Self-Study: Substitutions in a Nanobody Against a Mycobacterial DUF302 Protein

Target, a DUF302 domain-containing protein from Mycobacteriaceae: MTEAVTTTTSHVATRLDIATSVPFETFCDALESAAPRFQRGPIDDIAARGGSWDEVLAAVARNAPHGLMIFSSLEAAPLMATAGIATRATGYLIGNHTIAERMFRHDPLALLYAPLRMLVHADDDGNAVLSLDQPSTLFGSLEDPRITAVGRELDGKVRGLLHAMGIEAHFPTDGD
Starting nanobody, the first reference, numbered sequentially like the target: EVQLVESGGGLVQAGGSLRLSCVASGITVSKSLMAWYRQPPGNERDWVATIIKDWTNYADSVKGRFTVSRDNAKNTLYLQMNSLEPEDTATYYCWDLKYNIWGQGTLVTVSS

Here is the predicted structure of the unmutated complex.
Amino acid sequence: MTEAVTTTTSHVATRLDIATSVPFETFCDALESAAPRFQRGPIDDIAARGGSWDEVLAAVARNAPHGLMIFSSLEAAPLMATAGIATRATGYLIGNHTIAERMFRHDPLALLYAPLRMLVHADDDGNAVLSLDQPSTLFGSLEDPRITAVGRELDGKVRGLLHAMGIEAHFPTDGD
Amino acid sequence: EVQLVESGGGLVQAGGSLRLSCVASGITVSKSLMAWYRQPPGNERDWVATIIKDWTNYADSVKGRFTVSRDNAKNTLYLQMNSLEPEDTATYYCWDLKYNIWGQGTLVTVSS
Repeated sequence: MTEAVTTTTSHVATRLDIATSVPFETFCDALESAAPRFQRGPIDDIAARGGSWDEVLAAVARNAPHGLMIFSSLEAAPLMATAGIATRATGYLIGNHTIAERMFRHDPLALLYAPLRMLVHADDDGNAVLSLDQPSTLFGSLEDPRITAVGRELDGKVRGLLHAMGIEAHFPTDGD
Repeated sequence: EVQLVESGGGLVQAGGSLRLSCVASGITVSKSLMAWYRQPPGNERDWVATIIKDWTNYADSVKGRFTVSRDNAKNTLYLQMNSLEPEDTATYYCWDLKYNIWGQGTLVTVSS
């Protein structure tokens, strides 16, 4: 029997709940179009022929025109319907390897908060509510200004995706 | 490859109407998130309207005057602009969210 050593760190994270006024399915379709699924094939092809990191960056940029890709999604409704639960929600893991690299090089704990976890659920009117922990507050908990700066950049990318959909959302800044 | 080509711009008197067209290739307009933006002379590009399936949204400055629609058979997005004002003078751009692709723009000039 080996005794584990536990060190604890407490931090505050700001959860954003953004009422979009967009129908749930329409918002999910828009989000999935704005953040296309990660395409492994082009990356594998570059690696197989001994290509450069610049080629990887270009392929990622083509995959993610807005800088973010979906790595995973889970629709709750199909499974929950078997339990008689009609609530509609889809969870997403959304990110970009080349952005994560800029944090991971300084602290591997960055991968605890990257990729971003986003939840979309339908409110009582059937409209999408987007929920996430504000990236700058999660990455700010690691107390590295270089990582916090990338977290603020990610705040901007999430806000930019919403703006591209015609949705204006306010994100608090440090000191608000 | 994805291409967007706007047309229908021109000179119009205040209070008049115009219909802009955006012909798309390489995407299916009926299944896309698309938007209209405009760039007034000497200013930044401003959002005008978005369409996703049957859902539409408009900037406050154009709400009630502008209508976005599409013709699936022609794979074309439209912007119907009514009650035009001099402040609507701009180059109008069609935009596709998924590929982040812009058309070349079509100029609308509204004279007082």

The structures and rankings below come from computation, not from laboratory measurement, so every answer is a prediction.

The first candidate carries two substitutions in the binder: L33Y in CDR1, which trades an aliphatic side chain for a larger aromatic one with a hydroxyl, and W55I in CDR2, which trades a large aromatic for a smaller aliphatic. Is the pair predicted to improve or impair binding?

Prediction: The pair is predicted to impair binding, and the reference is unchanged. Neither the reference nor the candidate has a reliably modelled placement on the target, so there are no trustworthy contacts to explain the result. Because the substitutions arrive together, the drop cannot be assigned to Tyr33 or to Ile55.

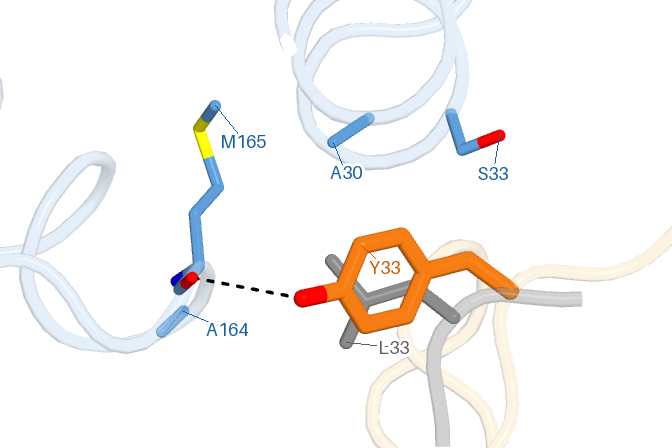
Close-up of L33Y, with the old side chain in gray, the new one in orange, and target residues Ala30, Ser33, Ala164 and Met165 in blue. Here and below, any dashes link polar atoms that lie close in one sampled model; the text follows the consensus of the predictions, so the two can differ.

The next candidate changes two CDR3 positions of the binder: L97F, aliphatic to aromatic, and N100P, a polar side chain to a rigid ring. Does it rank higher or lower than the reference?

Prediction: It ranks lower, so the starting nanobody remains the reference. Again neither design is placed confidently, and the contacts offer no explanation. The result counts against the combination, without showing whether Phe97, Pro100 or both are responsible.

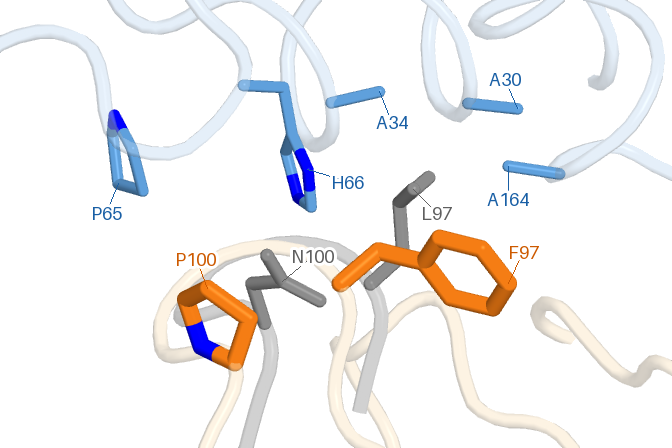
Close-up of L97F and N100P, with target residues Ala30, Ala34, Pro65, His66 and Ala164.

One candidate makes a single CDR2 substitution, T50V, which replaces a hydroxyl-bearing side chain with a nonpolar one of similar size. What happens to predicted affinity?

Prediction: Predicted affinity increases by a large margin, and the design with Val50 becomes the reference. Thr50 has no reliable modelled contacts to compare, but Val50 rests against Met165 of the target. A likely reason is polarity: a nonpolar side chain suits the nonpolar Met165 better than a hydroxyl does.

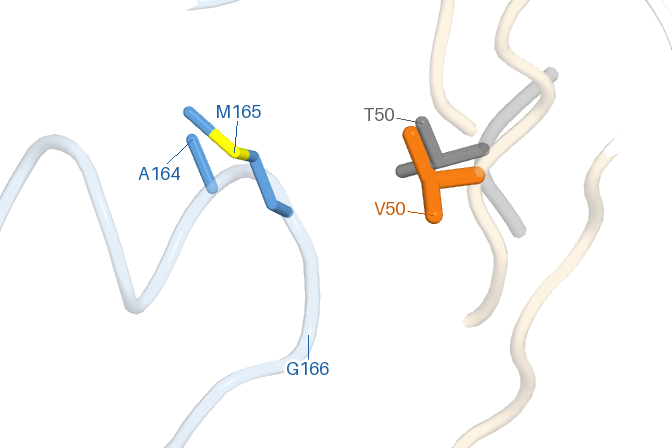
Close-up of T50V, with target residues Ala164, Met165 and Gly166.

With Val50 in place, a candidate carries L97Y in CDR3, swapping an aliphatic side chain for a bulkier aromatic that has a hydroxyl. Would you expect it to rank above or below the reference?

Prediction: It ranks below, and the reference stays as it was. Leu97 touches Ala34 and His66 of the target, and its backbone hydrogen-bonds to His66. Tyr97 keeps all of this and also reaches Leu161 and Ala164. Nearby, binder Ile52 gains Ala30 and Met165, while binder Trp95 loses His66. On contacts alone the candidate looks richer, so they do not explain the lower rank; the extra bulk may carry a cost they do not reveal.

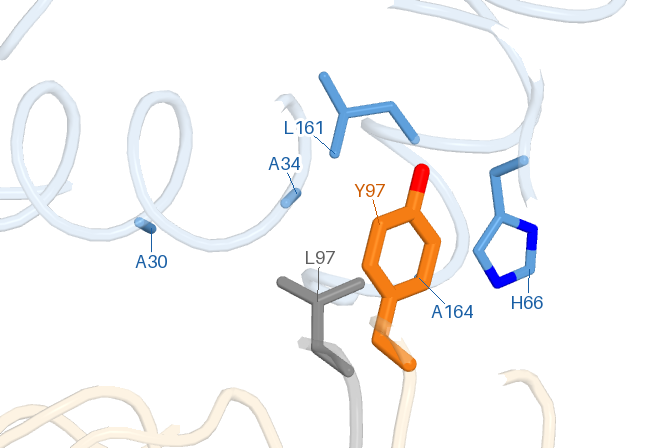
Close-up of L97Y, with target residues Ala30, Ala34, His66, Leu161 and Ala164.

Another candidate pairs W55K in CDR2, aromatic to positively charged, with Y99S in CDR3, aromatic to small and polar. Is binding predicted to improve or to suffer?

Prediction: The pair is predicted to impair binding severely, and the reference holds. In the reference, Trp55 lies against Val22 and Pro23 of the target, while Tyr99 makes only marginal contact with Pro65. The candidate has no reliable placement. Putting a charged lysine where an aromatic met nonpolar residues is a plausible cause, but Y99S changes at the same time, so the blame cannot be divided with certainty.

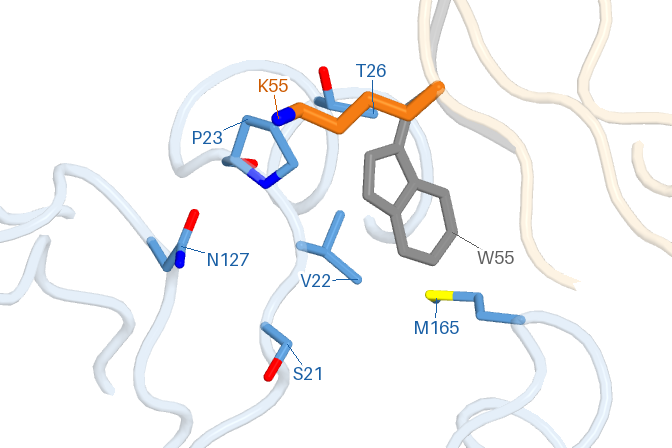
Close-up of W55K, the variant laid onto the earlier design's pose, with target residues Ser21, Val22, Pro23, Thr26, Asn127 and Met165.

Two neighbouring CDR3 residues change in the next candidate: K98T, which removes a positive charge, and Y99I, which replaces an aromatic with an aliphatic. Where does it rank?

Prediction: It ranks lower than the reference, which is kept. Both positions make only slight contact before and after, residue 98 with Ser33 and Pro65 of the target and residue 99 with Pro65. Elsewhere, binder Leu33 gains Ser33, Trp55 gains Thr26, and Leu97 exchanges His66 for Ala164, while Trp47 loses His163. These mixed shifts do not settle the cause, and neither substitution can be singled out.

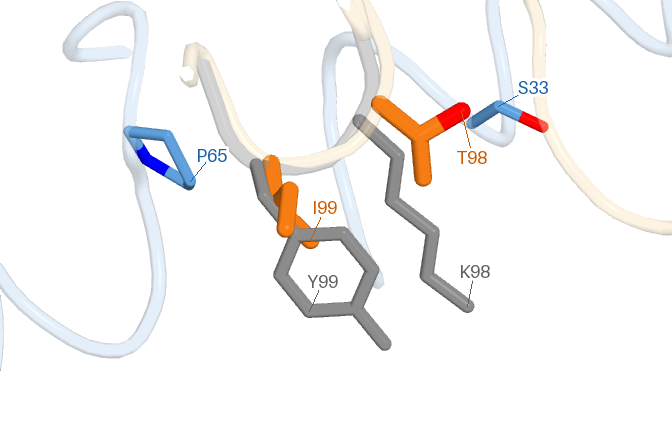
Close-up of K98T and Y99I, with target residues Ser33 and Pro65.

N57I, in CDR2, replaces a polar amide side chain with a nonpolar one. How does this single substitution affect predicted affinity?

Prediction: Predicted affinity decreases sharply, and the reference does not change. The side chain of Asn57 hydrogen-bonds to the backbone of target Gly166. An isoleucine side chain cannot form a hydrogen bond, so losing this link is a likely reason for the fall. The candidate also lacks a dependable modelled placement.

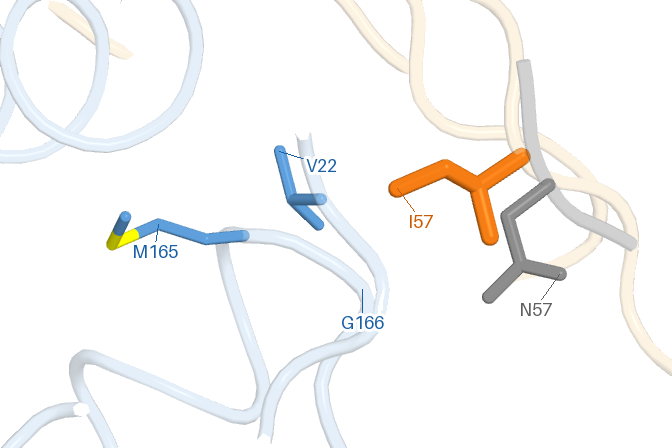
Close-up of N57I, with target residues Val22, Met165 and Gly166.

Position 97 in CDR3 is changed again, this time by L97V, which keeps the side chain aliphatic but makes it smaller. Does the candidate rank higher or lower?

Prediction: It ranks higher, and the design with Val50 and Val97 becomes the reference. Val97 preserves the contacts of Leu97 with target Ala34 and His66, along with the backbone hydrogen bond to His66. Around it, binder Leu33 gains Ser33, and Ile52 trades Thr26 for Asp29 and Ala30. Binder Trp47 loses His163 and a hydrogen bond to the backbone of Ala164. With gains and losses side by side, the contacts give no clear reason, though the smaller size may suit this spot.

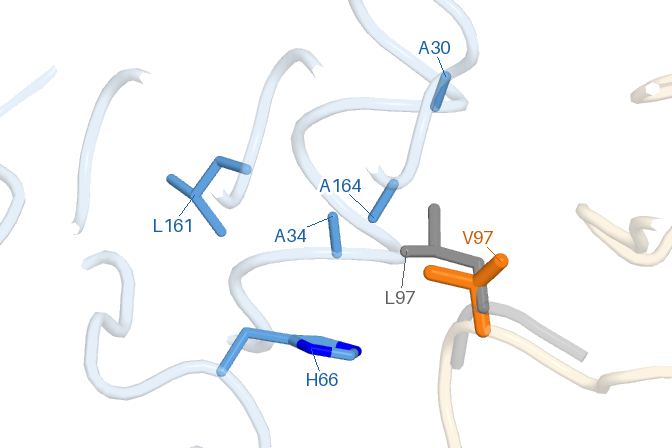
Close-up of L97V, with target residues Ala30, Ala34, His66, Leu161 and Ala164.

In the new reference, K98T is made alone, exchanging a long, positively charged CDR3 side chain for a short, neutral one. Is it predicted to improve or impair binding?

Prediction: It is predicted to impair binding, so Lys98 is retained. Lys98 and Thr98 both touch Ser33 of the target, so this contact does not account for the difference. Loss of the positive charge or of side-chain length could matter, but the model shows no specific interaction that decides between them.

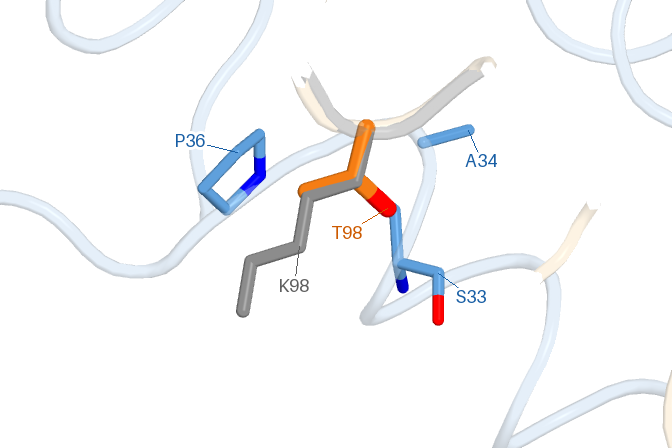
Close-up of K98T, with target residues Ser33, Ala34 and Pro36.

V50I, in CDR2, adds a little bulk while keeping the side chain nonpolar. What becomes of predicted affinity?

Prediction: Predicted affinity is essentially unchanged, and the reference keeps Val50. Val50 lightly touches Met165 and Gly166 of the target, whereas Ile50 sits more firmly on Met165. Elsewhere, binder Trp47 loses Gly166 and Asn100 loses Pro65. The firmer contact may be offset by those losses; in either case, both side chains offer the nonpolar surface that fits beside Met165.

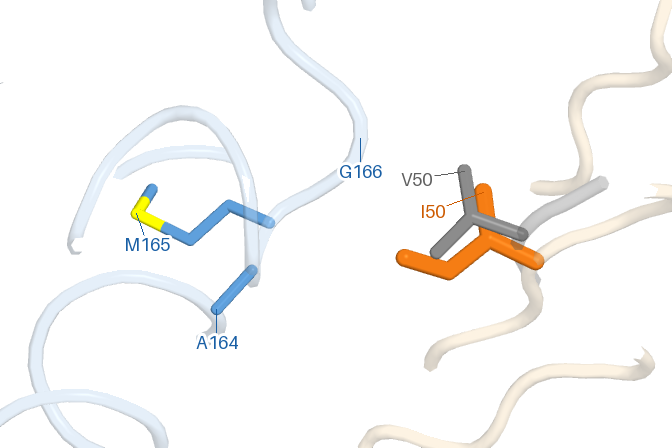
Close-up of V50I, with target residues Ala164, Met165 and Gly166.

V97P puts a proline into CDR3, similar in size to valine but with its side chain closed into a ring with the backbone. How does this candidate compare with the reference?

Prediction: It ranks far lower, and Val97 stays in the reference. Val97 touches target Ala34 and His66, and its backbone hydrogen-bonds to His66. With Pro97, no confident placement remains. Proline's ring restricts the backbone, which probably suits a position that relies on a backbone hydrogen bond poorly.

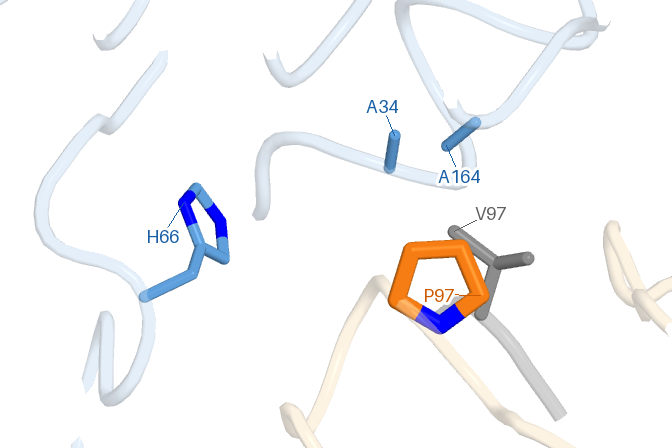
Close-up of V97P, with target residues Ala34, His66 and Ala164.

L33I, in CDR1, is a subtle substitution: the two side chains have the same atoms and are both nonpolar, but they branch at different points. Does the binder tolerate it?

Prediction: Not according to the ranking, which falls far below the reference; Leu33 is kept. Leu33 touches Ala30, Ser33 and Met165 of the target, while Ile33 retains only Ala30. Nearby, binder Ile52 exchanges Asp29 for Thr26, Val97 loses His66, and Lys98 loses Ser33. Since polarity hardly changes, the shape of the side chain is the likelier issue.

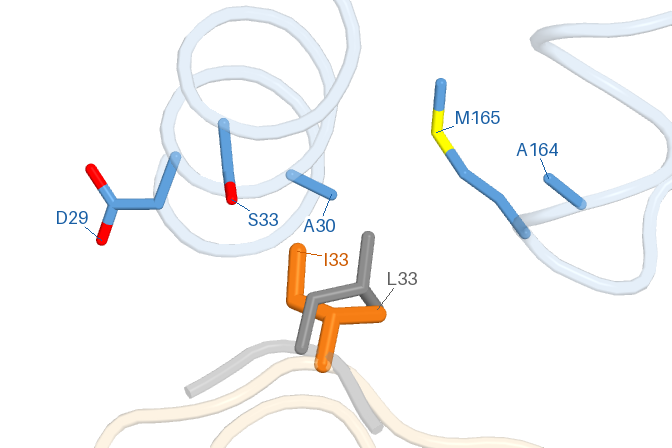
Close-up of L33I, with target residues Asp29, Ala30, Ser33, Ala164 and Met165.

N100V, in CDR3, replaces a polar amide with a nonpolar side chain. Is the effect on binding predicted to be favorable?

Prediction: No, it is predicted to impair binding strongly, and the reference retains Asn100. Asn100 sits against Pro65 and His66 of the target, and the candidate has no trustworthy placement. Loss of the polar amide may be what hurts, although the model shows no hydrogen bond from Asn100 to confirm it.

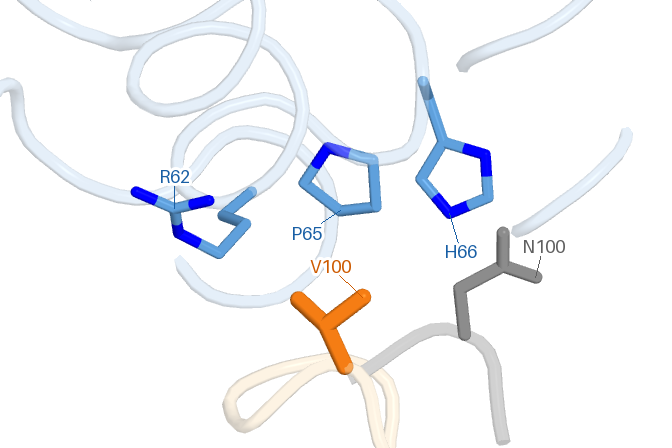
Close-up of N100V, with target residues Arg62, Pro65 and His66.

I52D, in CDR2, exchanges a nonpolar side chain for a negatively charged one. Does the candidate rank above or below the reference?

Prediction: It ranks far below, so Ile52 remains. Ile52 lies against Asp29 and Ala30 of the target, and no reliable placement survives the substitution. Asp52 would bring a negative charge close to the like-charged Asp29 and give up nonpolar contact with Ala30, a plausible source of the loss.

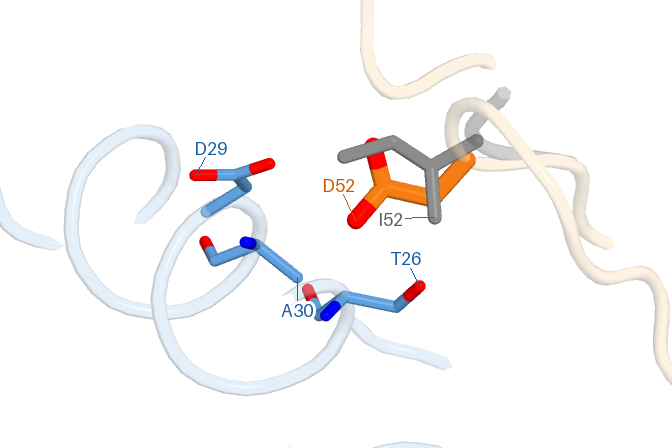
Close-up of I52D, the variant laid onto the earlier design's pose, with target residues Thr26, Asp29 and Ala30.

W55E, in CDR2, replaces the large aromatic with a negatively charged side chain, and nothing else changes. What is the predicted effect?

Prediction: Predicted affinity decreases greatly, and Trp55 stays in the reference. Trp55 covers Val22, Pro23 and Thr26 of the target; the candidate has no confident placement. A charged glutamate probably cannot replace the broad nonpolar surface that the tryptophan offers to Val22 and Pro23.

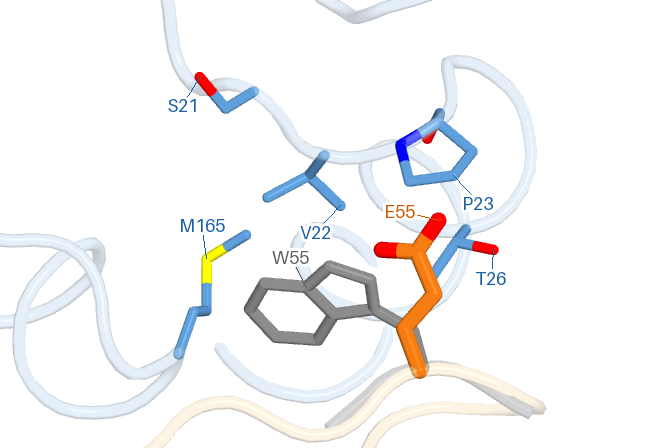
Close-up of W55E, the variant laid onto the earlier design's pose, with target residues Ser21, Val22, Pro23, Thr26 and Met165.

A further candidate joins two neighbouring CDR2 substitutions: I52L, one aliphatic for another, and K53Y, a positive charge for an aromatic with a hydroxyl. Does the pair raise or lower the ranking?

Prediction: The pair raises it, and this design becomes the reference. Leu52 keeps the contacts of Ile52 with target Asp29 and Ala30 and adds Thr26. Lys53 forms a salt bridge with Asp29; Tyr53 replaces it with a hydrogen bond to Asp29 and also lies against that residue. The tyrosine may compensate for the lost charge pairing by combining polar and aromatic contact, but the separate effects of I52L and K53Y remain unknown.

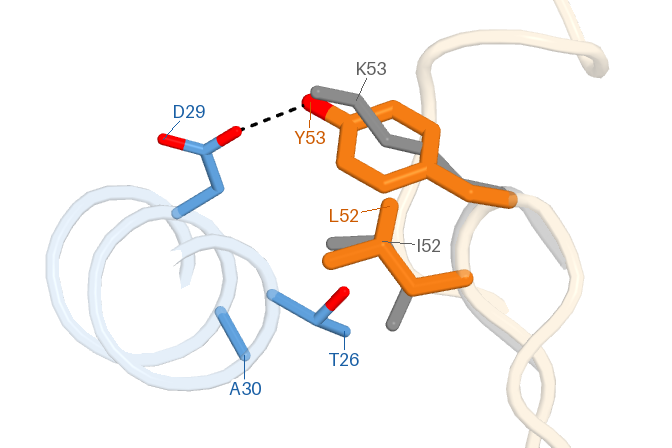
Close-up of I52L and K53Y, with target residues Thr26, Asp29 and Ala30.

That last reference is the best design overall. It differs from the starting nanobody by T50V, I52L, K53Y and L97V, and it ranks far higher, with a modelled interface of moderate confidence.

Best design: EVQLVESGGGLVQAGGSLRLSCVASGITVSKSLMAWYRQPPGNERDWVAVILYDWTNYADSVKGRFTVSRDNAKNTLYLQMNSLEPEDTATYYCWDVKYNIWGQGTLVTVSS

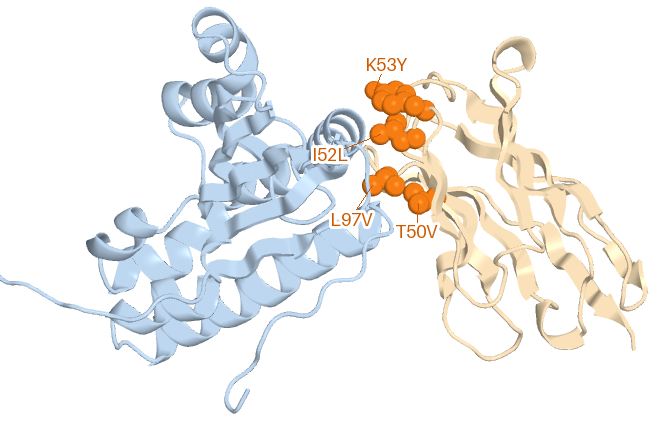
The whole final complex, with the target in pale blue, the binder in pale orange, and the side chains that differ from the start shown as orange spheres.

What does this target want from a binder? The predictions favor nonpolar side chains along the target helix holding Thr26, Asp29, Ala30 and Ser33, and beside Met165. At binder position 33, leucine is favored; isoleucine ranks far lower, and tyrosine fares worse only in a pair. Position 50 favors valine or isoleucine over threonine. Position 52 accepts isoleucine or leucine, but aspartate beside target Asp29 is to be avoided. Tyrosine at position 53 looks promising there, though it is tested only together with Leu52.

Position 55 favors tryptophan against Val22, Pro23 and Thr26. Glutamate alone is strongly disfavored, and lysine and isoleucine appear only in pairs that also rank lower. Position 57 favors asparagine, whose side chain reaches the backbone of Gly166; isoleucine cannot replace that bond.

In CDR3, position 97 favors a small aliphatic side chain beside Ala34 and His66: valine ranks above leucine, and leucine above tyrosine, while proline is to be avoided. Lysine is favored over threonine at position 98, for reasons the contacts leave open. Asparagine is favored over valine at position 100, near Pro65 and His66, and proline there appears only in a losing pair. Position 99 changes only alongside other residues, so its own preference is unresolved. Binder Trp47, near Gly166, and Trp95, near His66 and Ala164, also contribute to the final modelled interface, but no substitution tests them.